A minibinder against a Rhodobacterales nucleotidyltransferase domain

An arginine just short of the target's C-terminus stands out at this site, its long, charged side chain offered to the binder from a loop. The target is a nucleotidyltransferase domain-containing protein from Rhodobacterales, possibly a single domain of it, and the binder is a helical protein of 79 residues. Every structure and every change in binding described here comes from computation, and nothing has been measured at the bench.

Target sequence: MASAKFVKDLLEDIRQLGCRVWLDGGWGVDALLRQQTRAHGDVDIVLEARCVGRVCDRLRSNGFAPAPTVDACDWNFVFAREHSERVDFHVVTFDATGRGIYGPPENGAFYPADAFTGQGSVGGVPVACMSATFQVANRVGYPLRPQDYHDLRALRSAFGICADARG

Starting binder: MIEKIEERMNRINMPMHRLLRRMLKGLEASVEPSDTAEEILEKFEKQLEKYPEIRERYSERFLEDVREQIKKALEEEQQ

Predicted structure:
């Protein structure tokens, strides 16, 4: 399981390299809530393409290595050390309007600019994270896992986000 | 019809595709056996109106590719 101490140390290392990083996924939800509400298997981060080399070099020097995944690509991959410390990378390039272009521009997919406005904490330390509205919108669909329903309930309650009525 | 769109979404490897999948499943559920390609494309546009967040996450070029895949799938079924 990825602990709060691991998350804090990881994000501090990345910030010390002069890199912007946003906590995403389940840890991103708990950061928004400013408390750990459940166990997390991985740490999901969003990182600028220009920083990938530096961050990956720092992780390698700390014993991390690429973990094989079926769908690994240059903009989505995992680094791991020990059986429980896994970092899932999502790589973006920001455009002039603040959107995060995900992978090659021809894929036609991007994170909306307001996704990068989240602020939270892990273990009492302030962290940047994906916004509550982005995290909720990202959990509208099929299939949802039990942890997705958990996170969705917590976000809706904490931020007053209404249930999606669109059929 | 949706299978090729899902293949492309999987290559992008992005969790936010759940919203797009919900929209596409809603489209699939609304399609009648007698619908023409034009009628299905009109239903697609109505789904886009219900999910304005989709245009915030996918380019117009991506959405045009989706329309083309809908057209191609119907042409194959009508042979």

That arginine is the target's R166, and in the starting model the binder's K50, Y51 and E53 gather around it. The binder's second helix lies by target V140 and G141, while binder residues 57 to 61 run along the target from E106 to F110. Each variant is made from the best design so far, the working design, and is compared with it.

1. I12M, N13E and M14L alter the end of the binder's first helix and the loop after it. I12 packs against target N107, N13 has no consistent partner, and M14 grazes target Y102. With these changes, predicted affinity falls sharply. The model cannot place the binder reliably, so there are no new contacts to read. Trading a branched isoleucine for a flexible methionine may loosen the fit at N107, but any of the three changes could be responsible.

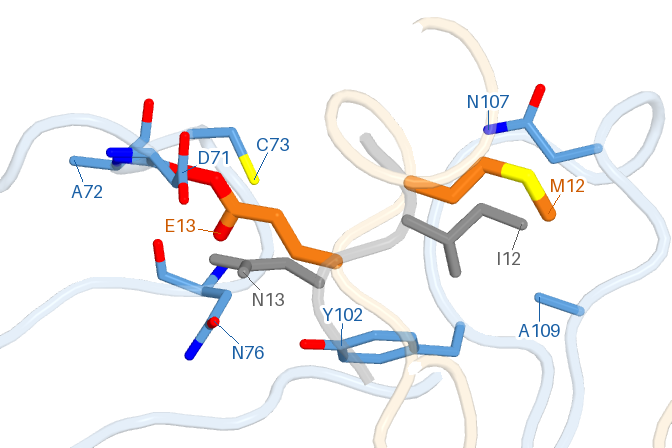
N13E and I12M near target Y102, N107 and A109, with old side chains in gray, new ones in orange and target residues in blue. These views use one predicted model apiece and draw its polar contacts as dashes; only those that persist from model to model count as bonds in the text.

2. The next variant combines M16E, R57H and R61L. Loop residue M16 rests on target F110. R57, in the fourth helix, pairs its backbone with that of F110, lies against F134 and hydrogen-bonds to N138, while R61, in the fifth, touches E106 and bonds to its backbone. The computed outcome is a greatly destabilized complex, with no dependable binding geometry. Each change has a plausible cost: glutamate puts charge against an aromatic ring, histidine lacks arginine's reach, and leucine has no side-chain hydrogen-bond donor.

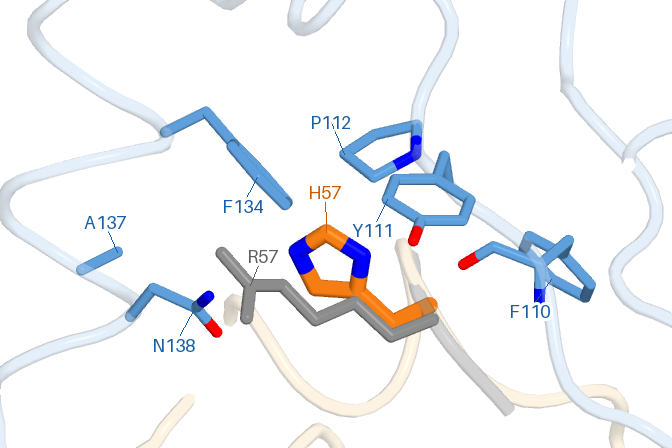
R57H beside target F110, F134 and N138, with the two designs superimposed.

3. N10P, M14K and R57F come together. N10, in the first helix, has no regular contact, M14 only brushes target Y102, and R57 spans target F110, F134 and N138. Computationally, this binder compares very unfavorably with the working design and finds no convincing placement. Phenylalanine might suit the aromatic neighbors, but its ring cannot replace the hydrogen bond to N138. Proline may also distort the first helix, so the loss cannot be pinned on position 57.

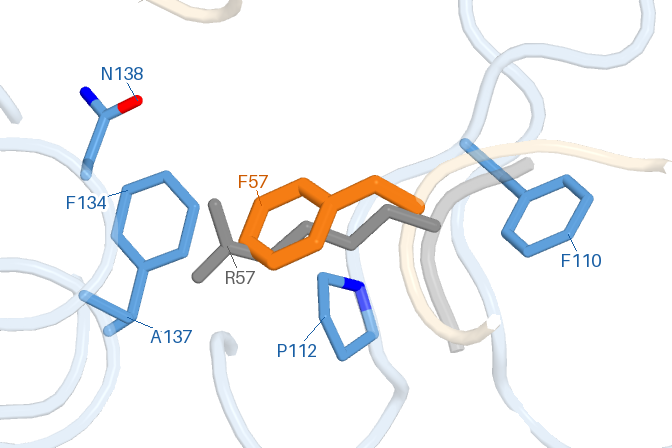
R57F among target F110, F134 and N138.

4. S59L changes a single loop residue, a serine that sits against target G108 and shares a backbone hydrogen bond with it. What this does to predicted binding is reduce it greatly, leaving the binder's position uncertain. Leucine has the same backbone groups, so the likely trouble is its side chain. Two backbones this close may leave little room for bulk, or the loop may need serine to hold its shape.

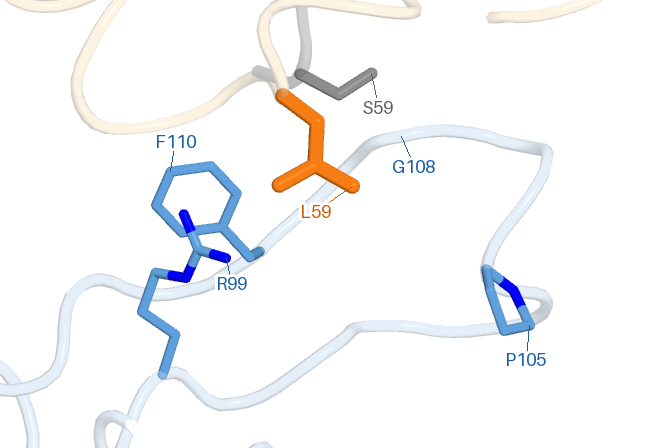
S59L beside target P105, G108 and F110.

5. R21W replaces an arginine in the second helix that makes only glancing contact with target Y142. With this change, modelled affinity drops steeply and no trustworthy complex emerges. So slight a contact does not explain the result. A rigid indole may be harder to accommodate here than a flexible, well-solvated arginine.

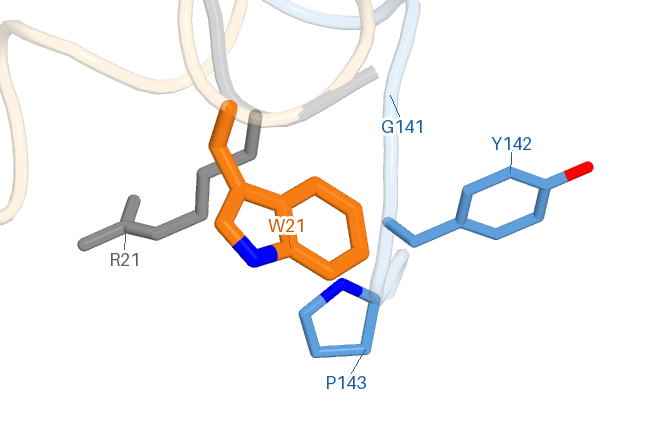
R21W near target G141, Y142 and P143, with the two designs superimposed.

6. M14L is now joined by K50P and R55Y. M14 lightly touches target Y102, K50 in the third helix makes a backbone hydrogen bond to target R166, and R55 in the fourth skims target F110. The predicted result is a much less stable complex with no well-defined arrangement. Proline is a natural suspect, since it could bend the helix just where it meets R166. However, M14L has now appeared in two unfavorable variants, and none of these changes is tested alone.

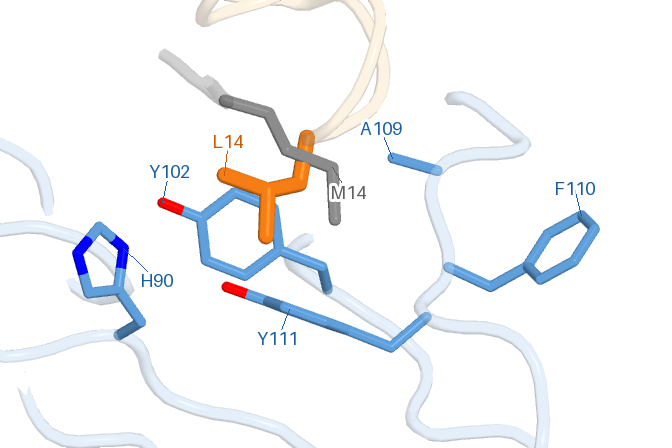
M14L near target H90, Y102 and F110.

7. N13S and E53W alter a loop asparagine with no lasting contact and a fourth-helix glutamate that forms a salt bridge with target R166. In the calculation, this binder fares far worse than the working design and does not dock convincingly. Tryptophan can stack on arginine, but it offers no countercharge and needs much more room. Losing the salt bridge is a reasonable explanation, although N13S may contribute.

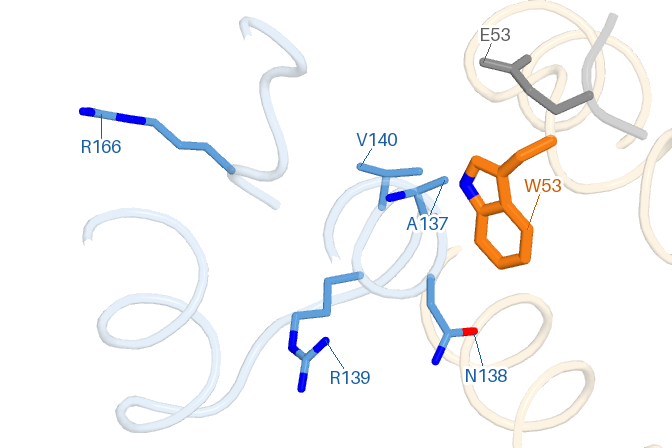
E53W near target A137, V140 and R166.

8. This variant carries M9Y, P15N and R18N. M9, in the first helix, has no steady partner, and loop residue P15 grazes target H90 and N138. R18, in the second helix, sits near the similarly charged target R145. The expected effect on binding is a large reduction, with no reliable model of the complex. Any relief of repulsion at R145 is evidently not enough. Removing the proline may slacken the loop, or R18 may be more useful than it looks.

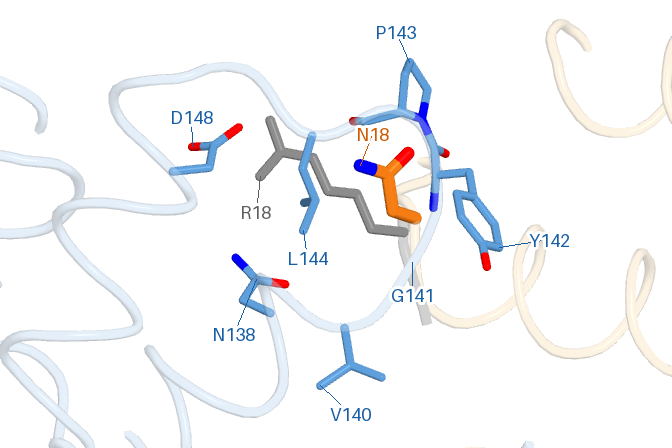
R18N near target N138, L144 and D148, with the two designs superimposed.

9. R22N, K50R and L74I are made together. R22, in the second helix, lies against target V140, G141 and D164, forms a salt bridge with D164, and bonds to the backbones of R166 and G167. K50 has its backbone bond to R166, and L74, in the fifth helix, has no consistent target contact. With these changes, predicted affinity rises greatly, and all three enter the working design. The binder shifts on the target. N22 hydrogen-bonds to the V140 backbone and rests on G141, R50 keeps the backbone bond while also packing against R166, and I74 still has no steady partner. Binder L19 leaves V140, and R18 comes near target R139. The shorter polar residue at 22 may let the helix seat better, though the credit belongs to the set.

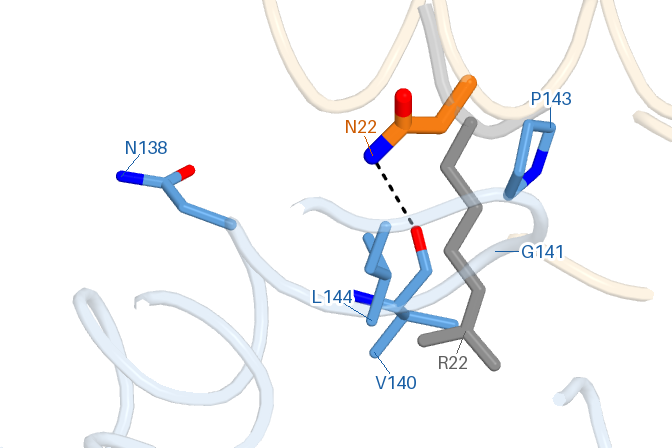
R22N beside target N138, V140 and G141, with the two designs superimposed.

10. P15V, R18E and Y51W follow. In the working design, P15 rests on target H90, and R18 forms a salt bridge with target D148 while lying near R139 and R145. Loop residue Y51 packs against target V140 and R166. The modelled outcome is severe destabilization, and the binder's placement becomes unreliable. Glutamate looks attractive beside the arginines, but it would repel D148. The lost proline and the larger ring at 51 are also possible causes.

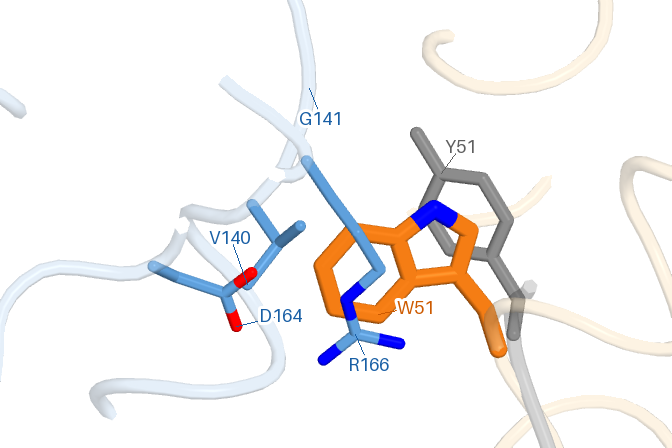
Y51W near target V140, G141 and R166, with the two designs superimposed.

11. R18F changes only the arginine that bridges to target D148 near R139 and R145. Computationally, the variant binds far less favorably than the working design, without a credible docking geometry. Here the loss belongs to position 18 alone. Phenylalanine removes the like-charge pairing but puts a nonpolar ring among charged groups. Asparagine and glutamate also appeared in unfavorable variants, consistent with a preference for a long, basic side chain.

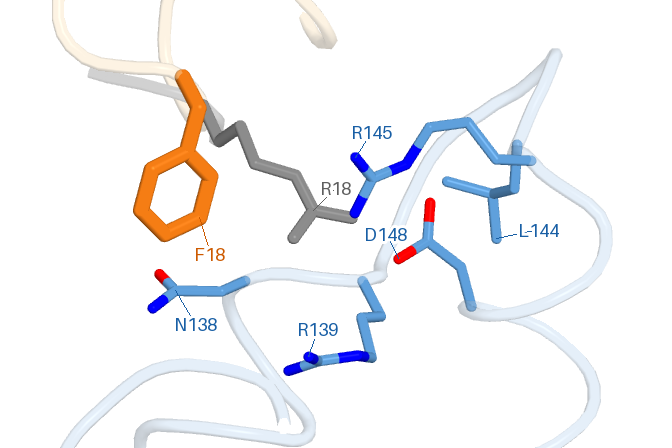
R18F near target R139, R145 and D148, with the two designs superimposed.

12. R11T and F62Q approach one target loop from two helices. R11, in the first, packs against target N107, and F62, in the fifth, just reaches N107 and G108. Together they cut predicted binding drastically, and no clear complex forms. Threonine is a poor helix former, while glutamine gives up an aromatic surface that may support the binder's own fold. The modest contacts do not tell us which matters more.

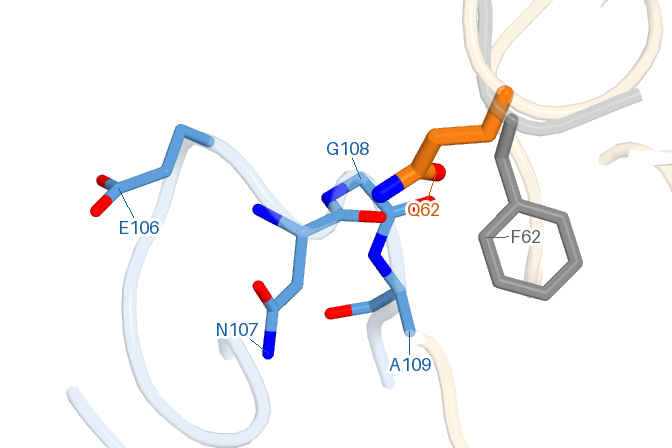
F62Q near target N107, G108 and A109, with the two designs superimposed.

13. The changes here are S34D, R50K and R57E. S34 is a loop residue without a regular partner, R50 packs against and bonds to target R166, and R57 still engages target F110, F134 and N138. With this set, computed affinity falls a long way and the binding mode is unresolved. Glutamate shortens position 57 and reverses its charge. Every replacement of R57 has accompanied a large loss, which suggests that arginine matters there, although other changes were always present.

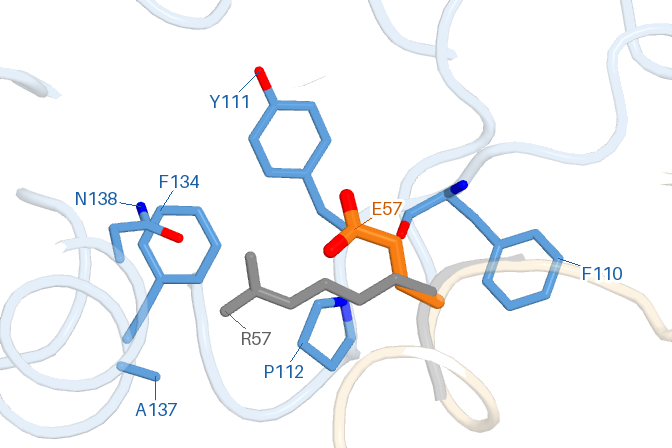
R57E among target F110, F134 and N138, with the two designs superimposed.

14. R11Y replaces just the first-helix arginine that lies against target N107. The predicted outcome is a more stable complex, and the variant becomes the working design. Y11 itself makes no consistent target contact. Elsewhere, binder M14 gains packing on target W75 and F62 on G108, while M16 loses its contact with A109. The benefit therefore seems indirect, perhaps a small resettling of the neighboring loop.

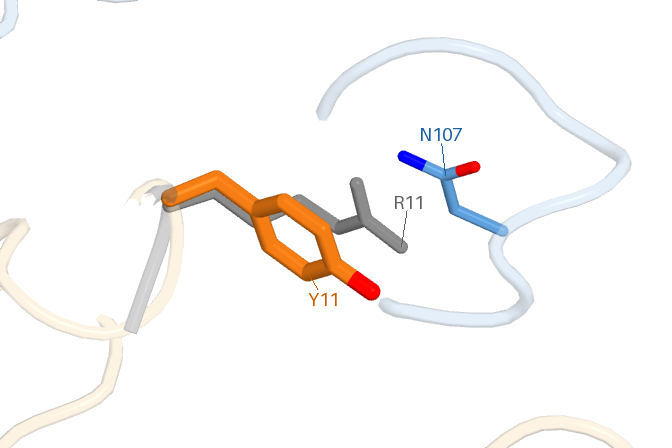
R11Y beside target N107.

15. N10R comes with Y11R, which restores the earlier arginine. N10 barely reaches target D71, and Y11 has no steady contact. In the model, this binder compares favorably with the working design and replaces it. R10 packs against target V70 and forms a salt bridge with D71, while R11 has no regular partner. Binder N13 gains a backbone hydrogen bond to target N107, M14 moves from W75, N76 and Y102 to N107, and P15 settles on W75. This design differs from that of variant 9 only by N10R, so that change accounts for the net gain, probably because arginine has the length and charge to engage D71.

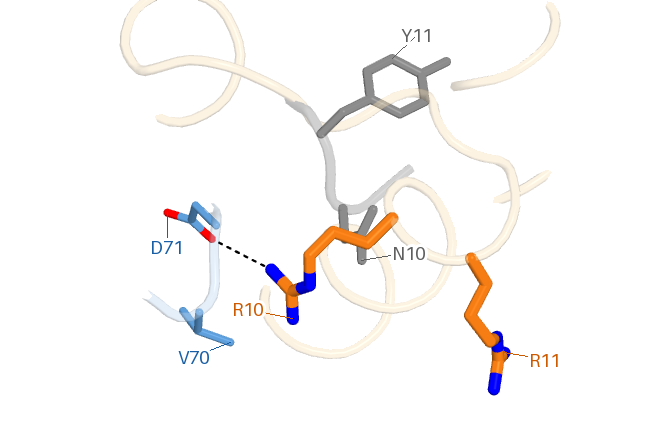
N10R and Y11R, with target V70 and D71.

16. Y51W returns, paired with R55E. Y51 now packs against target V140, G141 and R166, and R55 makes only light contact with target F110. The effect on predicted binding is a clear reduction. W51 keeps V140 and G141 but loses R166, while E55 still just brushes F110. Tyrosine may fit better between these target segments, in keeping with variant 10, but the charge reversal at 55 could also be costly.

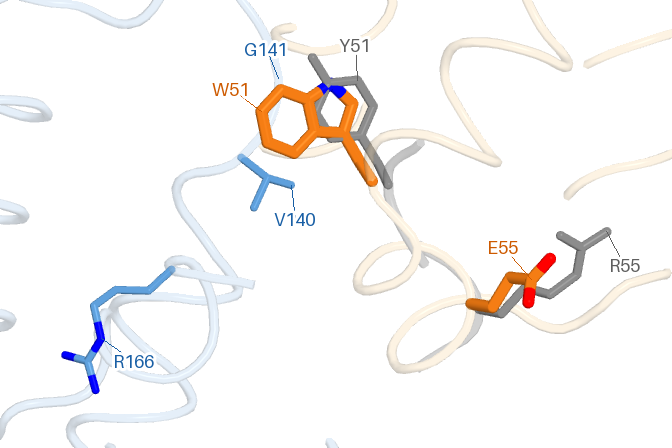
Y51W and R55E, with target V140, G141 and R166.

17. E56K reverses the charge of a fourth-helix residue that grazes target F110 and P112. With this change, modelled affinity falls sharply. K56 still skims F110, and the larger differences lie elsewhere. Binder K25 loses its packing on target P143, G26 its backbone bond to Y142, and Y51 its contact with R166. New contacts from P15 to target C73 and N22 to Y142 apparently do not compensate. The local contacts do not explain the loss, but lysine between binder R55 and R57 may unsettle the helix.

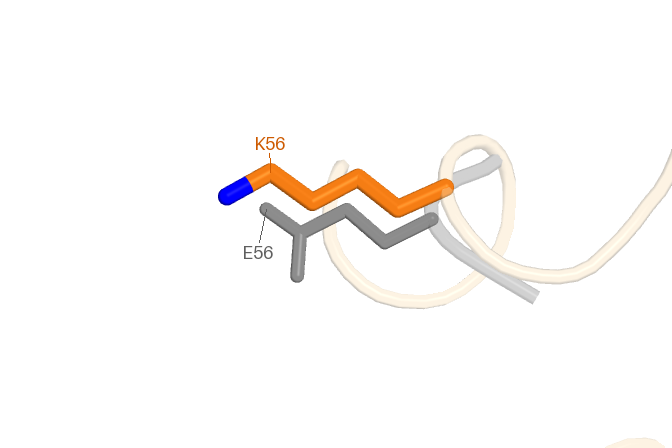
Close-up of E56K, with no target residue near enough to be drawn.

The best design overall is variant 15, which carries N10R, R22N, K50R and L74I. It is predicted to bind far better than the starting binder, with a confidently modelled interface.

Final binder: MIEKIEERMRRINMPMHRLLRNMLKGLEASVEPSDTAEEILEKFEKQLERYPEIRERYSERFLEDVREQIKKAIEEEQQ

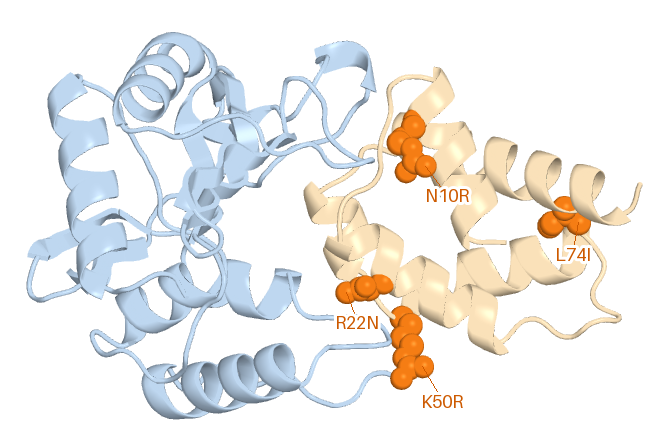
The whole final complex, with the target in pale blue, the binder in pale orange and the side chains that differ from the start as orange spheres.

For this target, the predictions favor a long, basic side chain at binder position 10, reaching across target V70 to D71, and a small residue at 59, where the backbone pairs with target G108. They support keeping R57, whose backbone pairs with target F110 while the residue also engages Y111, F134 and N138. Around target R166, the favored arrangement is R50 and Y51 for packing, with acidic E53 for the salt bridge. Short, polar N22 belongs to the preferred combination, though it is never tested alone. The final model also places binder P15 on target W75, F62 against N107 to A109, and K25 and G26 along P143 and Y142.

The predictions argue most directly against leucine at 59, aromatic replacements at 18 and 21, and lysine at 56. With less certainty, they discourage prolines in the helices and tryptophan at 51 or 53. They also favor retaining binder R18 despite the target arginines nearby, since neither an apparent charge conflict nor a sparse contact has been a dependable sign that a residue can be replaced.